# Mutational analysis of a nanobody against a bacterial DUF503 protein

The target was a bacterial DUF503 domain-containing protein.

Target sequence: MTIGLLEVKIKIDNSHSLKEKRMILRSLKERLRNKFNIAISEVGEQDKWQISQLCLVSVNTDKRFLNSLLCKIMEFIQNFPQIEVIDYHTEFI

Starting nanobody, numbered sequentially along the chain: QVQLQESGGGLVQPGGSLRLSCAASGSISSLLMMGWYRQPPGKQREWVATIMNNGGIGYADSVKGRFAISRDNAKNTVYLQMNDLKPEDTAVYYCNALQRGRKSWGQGTQVTVSS

Predicted structure:
């Protein structure tokens, strides 16, 4: 049994306030939760208008499935409107 | 900025195979992931496969089990082995690379699956 963890640092284009950033992040998190079996939260950069650090996790018995899932999630995030991926990190516990 | 050059496209009969290559050059030191997208005639570009710099691999459901992505780090080249090709695989295939905060695209290579 394995836990897949993904941390992603993103830039939110054309965000001019914390309120605008939070609206975009809410949409991203809702879409991710609806499409993938994950738990997700913003874990850093809460005070920045155009930067966010996200962390998500999923559990499975198959590490290869988790690798594929995290890859699909990265593709979803990279293609989300107004979002640019700056960096990512994965762990398997 | 990284530059991407695709090769290996062509005409093939249904059930056949092709191997696409995407060579990366230029500022390659911060690549996070490379992958393949395709644009079928009259349709939007769609994701096909991705390889992350940590070795993680993902496929679109429509190609899983038939296509295989791989990477040769010494050549900075990503390959897409396409087996059991079907007419619906006909598309322009684009290589994509993600660097920190920047996406790059190749010019595309045509794959046509027709009897």

All structures and binding effects described here were computed, and they would need to be confirmed by experiment.

## CDR2 and CDR3 along the target's strand and helix

The first design introduced N54Q in CDR2, where the asparagine had made a backbone hydrogen bond to target Y88 and also bonded to T90. The resulting binder was predicted to grip the target more firmly than the starting nanobody, and it became the current lead. Glutamine kept both bonds, packed against Y88 and added a bond to the T90 backbone. Its extra methylene probably gave the amide better reach along the strand.

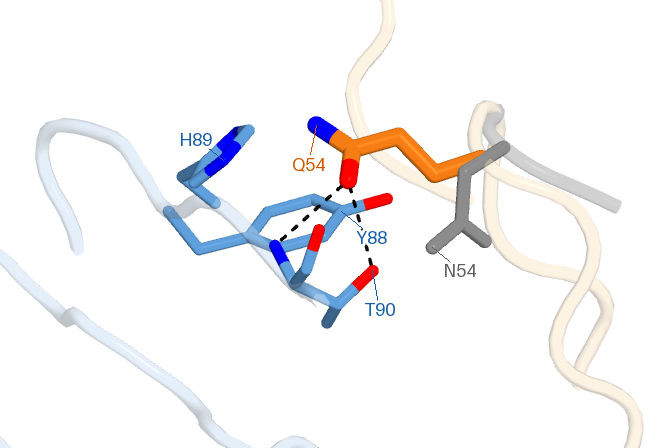
N54Q beside target Y88, H89 and T90, with the old side chain in gray, the new one in orange and target residues in blue. Only one of the repeated predictions is pictured each time, with dashes for its possible hydrogen bonds; the discussion ignores those that don't recur across predictions.

G58D replaced a CDR2 glycine that only grazed S68 and C71 on the target's helix. Its computed effect on binding was strongly unfavorable, and it was discarded. The aspartate hydrogen-bonded to S68 and packed against C71 and K72, but binder W47 and D61 lost their contacts with K72, including a salt bridge, and binder M33 left target Q78. In this background, the added side chain may have displaced more than it supplied.

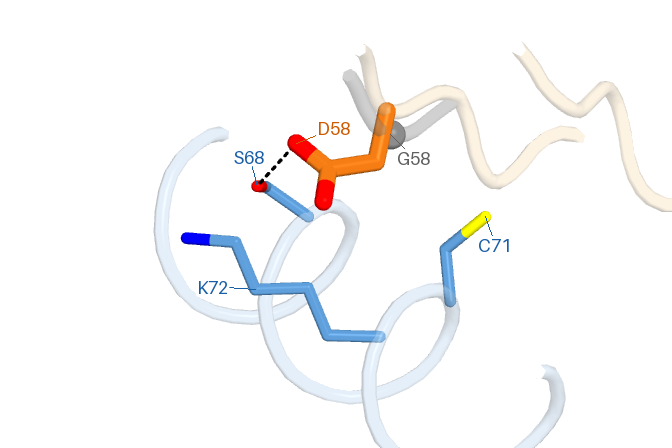
G58D beside target S68, C71 and K72.

The next design combined N53F in CDR2 with L98H and G101M in CDR3. N53 had bonded to and packed against target Y88, L98 had rested on V85, and G101 had paired with the V85 backbone. Together the mutations were expected to lower affinity sharply, and none was kept. H98 engaged target Q78 and M101 packed against K11, E84 and I86, but F53 retained only its backbone bond and binder Q54 lost its bonds to T90. Weaker polar anchoring on the strand was a plausible cause, although no single mutation could be blamed.

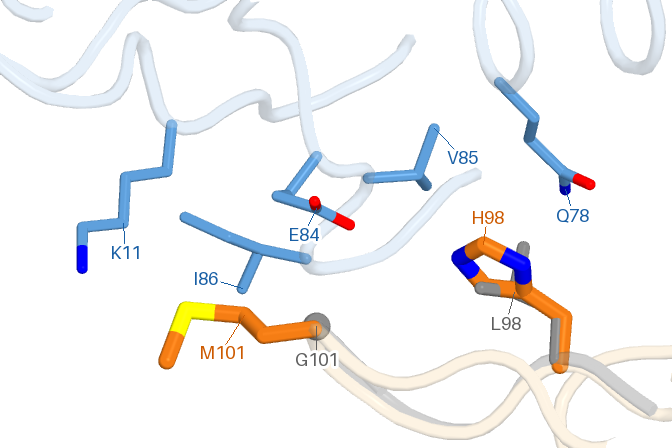
G101M and L98H among target K11, Q78, E84, V85 and I86.

Q54T altered the glutamine that bridged target Y88 and T90. It was accompanied by I57T, at a CDR2 position skimming target N67, S68 and C71, and by R102V, at a CDR3 position with no stable contact. Predicted binding was impaired, so the current lead stood. T54 hardly reached the strand, T57 and V102 gained nothing, and binder M52 lost target M74. A threonine too short for position 54 was the simplest interpretation.

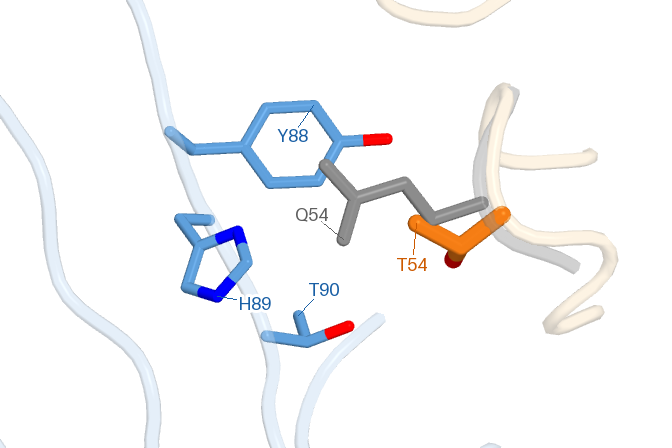
Q54T beside target Y88, H89 and T90.

N53S, Q54N and G58D together changed two residues bonded to target Y88 and the glycine near S68 and C71. This binder was modelled as gripping far less firmly than the current lead and was set aside. S53 kept its hydrogen bonds but no longer packed on Y88, while N54 missed the T90 backbone. D58 formed a salt bridge with target K72, which apparently could not offset the thinner strand contacts and the packing lost by binder M33 and W47.

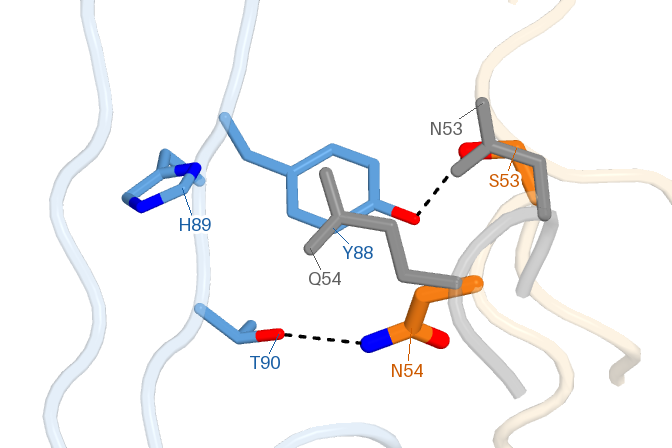
Q54N and N53S beside target Y88, H89 and T90.

## CDR1 and the surroundings of target D87 and Y88

S30K changed a CDR1 serine that had no persistent contact with the target. The computed effect on binding was roughly neutral, and the mutation was not carried forward. Lysine found no partner either, suggesting that this position lay outside the interface.

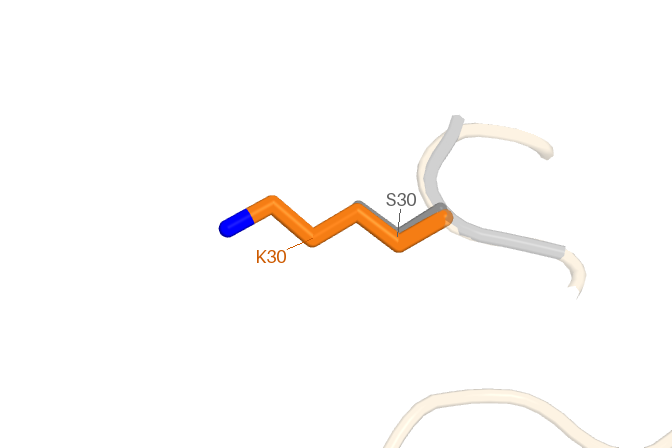
S30K, with no target residue close enough to be drawn.

N53R was then combined with G56A in CDR2 and Q99E in CDR3. N53 had engaged target Y88, whereas G56 only brushed N67 and C71, and Q99 only brushed V85. The combination was expected to raise affinity and became the current lead. R53 formed a salt bridge with target D87 while remaining hydrogen-bonded to Y88, and the A56 methyl packed against N67. E99 stayed peripheral, and binder Q54 gave up some strand contacts. The new charge pair and the small gain in packing were likely contributors, but neither was tested alone.

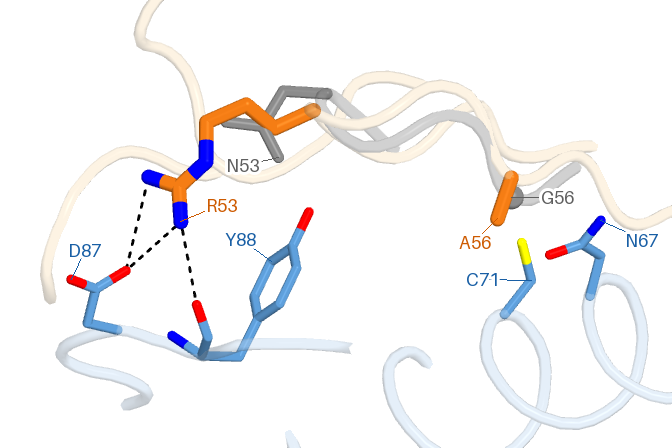
N53R and G56A with target N67, C71, D87 and Y88.

Another design carried L32H in CDR1 with Q54M and Y59L in CDR2. L32 had packed against target D87 and Y88, Q54 had bonded to Y88 and T90, and Y59 lay at the edge of S68 and K72. Predicted binding was severely impaired, and the design was dropped. No reliable pose emerged, so contacts could not explain the result, though both a hydrophobic leucine and a hydrogen-bonding amide had been removed.

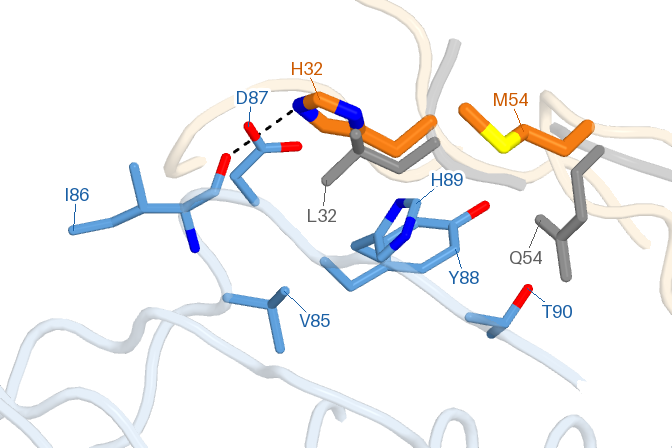
L32H and Q54M with the target strand from V85 to T90.

L32V, T50L and G101E altered the leucine on target D87 and Y88, a CDR2 threonine that packed on C71 and bonded to E75, and the glycine paired with V85. The binder was predicted to hold the target much less firmly, leaving the current lead unchanged. V32 kept only its Y88 packing, and L50 could not hydrogen-bond to E75. E101 gained a salt bridge with target K11 but lay close to E84. Lost contacts and repulsion between the two glutamates could each have contributed.

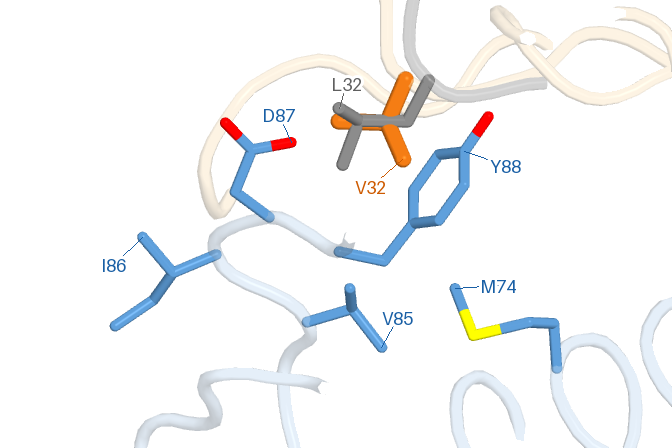
L32V among target M74, V85, I86, D87 and Y88.

## CDR2 against the helical face

M52L, I57D and G58D were introduced together in CDR2. M52 had occupied a hydrophobic patch formed by target L70, C71, M74 and Y88, while I57 and G58 made only glancing contact with the helix. The computed effect on binding was favorable, and all three entered the current lead. L52 covered the same patch. D57 formed a salt bridge with target R64 and backbone hydrogen bonds to R64 and N67, while D58 bonded to S68 and paired with K72. The aspartates thus complemented the basic residues of the helix. Because G58D had fared poorly before, even with the K72 salt bridge, its value probably depended on the surrounding mutations.

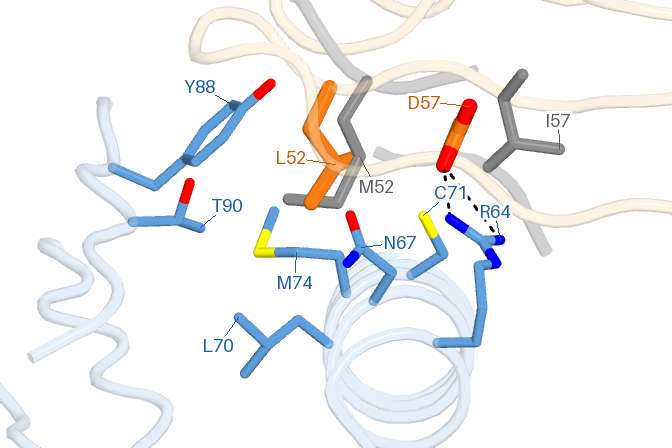
M52L and I57D with target R64, N67, L70, C71, M74, Y88 and T90.

T50W placed a large aromatic side chain where threonine now only grazed target C71. It was expected to lower affinity and was not retained. Tryptophan made merely marginal contact with C71 and E75, so its bulk seemed to buy no useful packing, although the contacts showed no specific penalty.

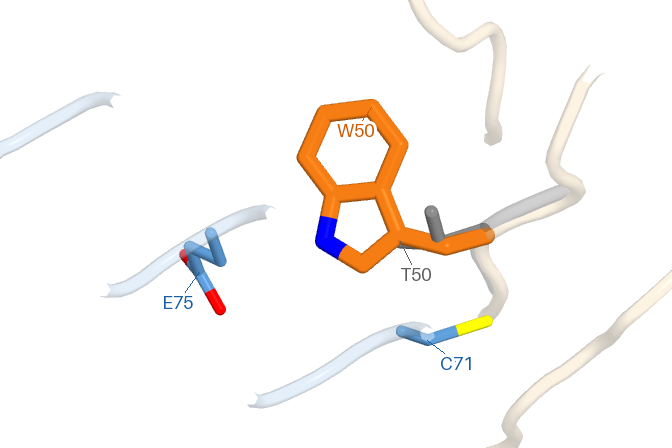
T50W beside target C71 and E75.

T50S removed the methyl group from the same threonine near target C71. Modelled binding was greatly impaired, and threonine stayed. Serine bonded to and packed against target E75, which binder M33 and Y37 also regained. However, binder Q54 lost H89 and the T90 backbone, and D57 lost its bond to N67. The nanobody may have settled toward E75 at the expense of these CDR2 contacts.

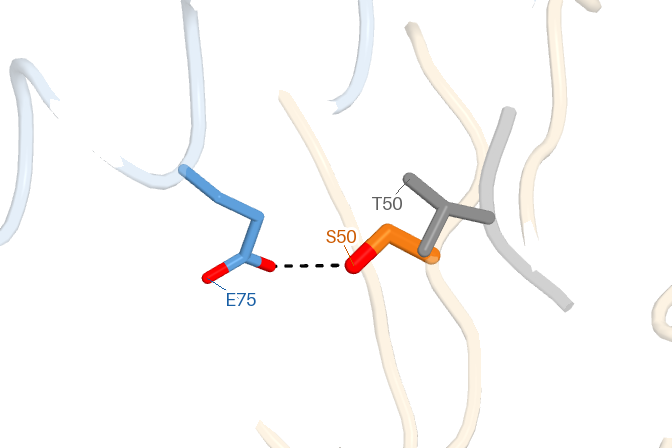
T50S beside target E75.

## The loops facing target E84 to Y88

L32I, D57M and G101S changed the leucine on target V85 and Y88, the aspartate bound to R64 and N67, and a glycine now just brushing E84. The predicted grip was far weaker than that of the current lead, and the design was rejected. S101 packed on E84 and bonded to the V85 backbone, but I32 kept only its Y88 packing and M57 scarcely met the helix. Losing the R64 salt bridge was probably costly, and a β-branched residue may have fitted position 32 poorly.

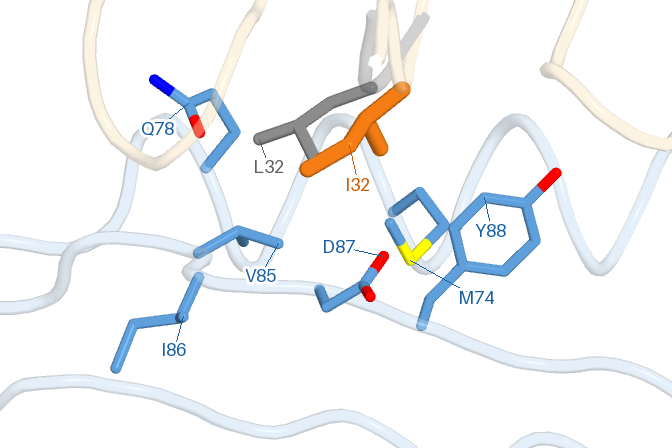
L32I among target M74, Q78 and V85 to Y88.

L32Y, G55Y and G101Y put a tyrosine in each CDR, replacing the leucine on target V85 and Y88 and glycines lying lightly against N67 and E84, respectively. The predicted effect on binding was strongly unfavorable, and none was adopted. The binder could not be placed with confidence, so crowding by the aromatic rings remained a conjecture.

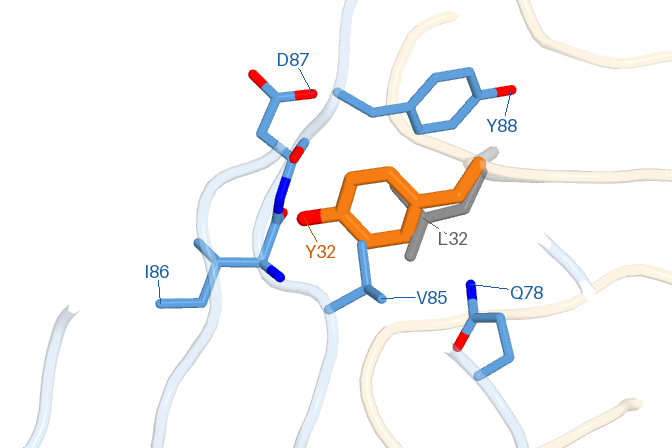
L32Y laid onto the earlier design's pose, with target Q78 and V85 to Y88.

S30E, L52V and Y59F altered the noncontacting CDR1 serine, the leucine in the target's hydrophobic patch and a tyrosine at the fringe of target R64. They were expected to reduce affinity, and the current lead was kept. Neither E30 nor F59 held a stable contact, while V52 lost M74 and only skimmed L70, C71 and Y88. Valine was probably too short for a site that both methionine and leucine had filled.

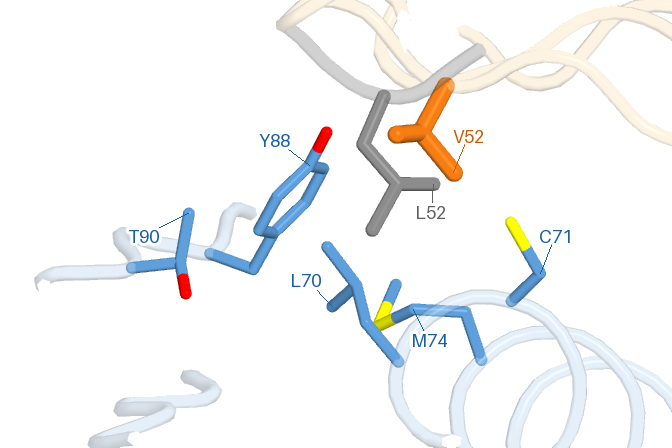
L52V among target L70, C71, M74, Y88 and T90.

R100N replaced a CDR3 arginine that packed against target E84 and I86. Predicted binding was essentially preserved, and the mutation was not taken up. Asparagine packed on E84 and V85 and formed hydrogen bonds with Q78 and the V85 backbone. Binder L31 gained contacts with target I86 and D87 as L32 lost its own, suggesting a rearrangement whose gains and losses roughly cancelled.

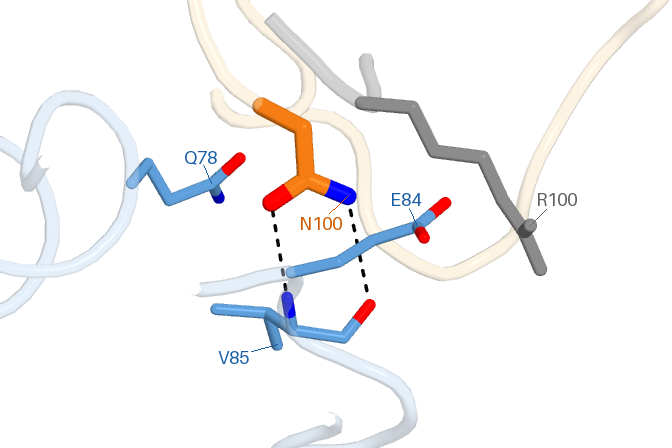
R100N with target Q78, E84 and V85, with the old binder laid onto the new pose.

## The interface as a whole

The best design carried M52L, N53R, N54Q, G56A, I57D, G58D and Q99E. It was predicted to bind far better than the starting nanobody, through a confidently modelled interface.

Final sequence: QVQLQESGGGLVQPGGSLRLSCAASGSISSLLMMGWYRQPPGKQREWVATILRQGADDYADSVKGRFAISRDNAKNTVYLQMNDLKPEDTAVYYCNALERGRKSWGQGTQVTVSS

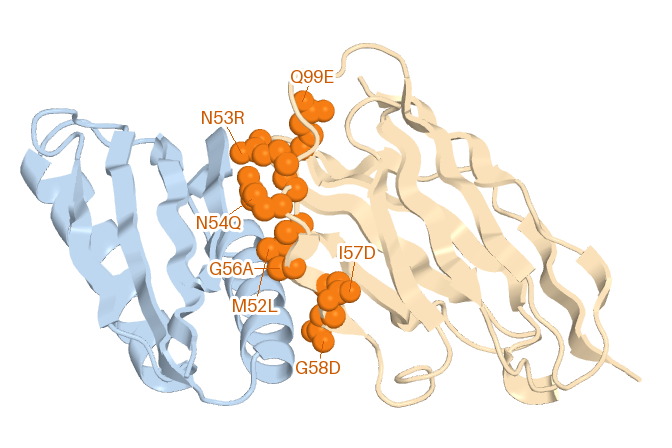
The final complex, with the target in pale blue, the binder in pale orange and side chains that differ from the start as orange spheres.

The predictions favored a binder whose CDR2 spanned the target's strand and helix. On the strand, this meant arginine at position 53 to pair with D87 and glutamine at 54 to reach T90. Position 52 called for a hydrophobic side chain, such as leucine, long enough to cover target L70, C71, M74 and Y88. On the helix, the favored arrangement had alanine at 56 against N67 and F92, with aspartates at 57 and 58 facing R64 and K72. Binder L32, M33, L98 and R100 supplied the surrounding packing, although position 100 also tolerated asparagine.

The predictions disfavored shorter side chains at 52 and 54, tryptophan or serine in place of T50, and D58 in designs lacking D57. Every design that replaced L32 or G101 also fared far worse. Those replacements always came with other mutations, so retaining leucine and glycine there was the cautious reading of the predictions.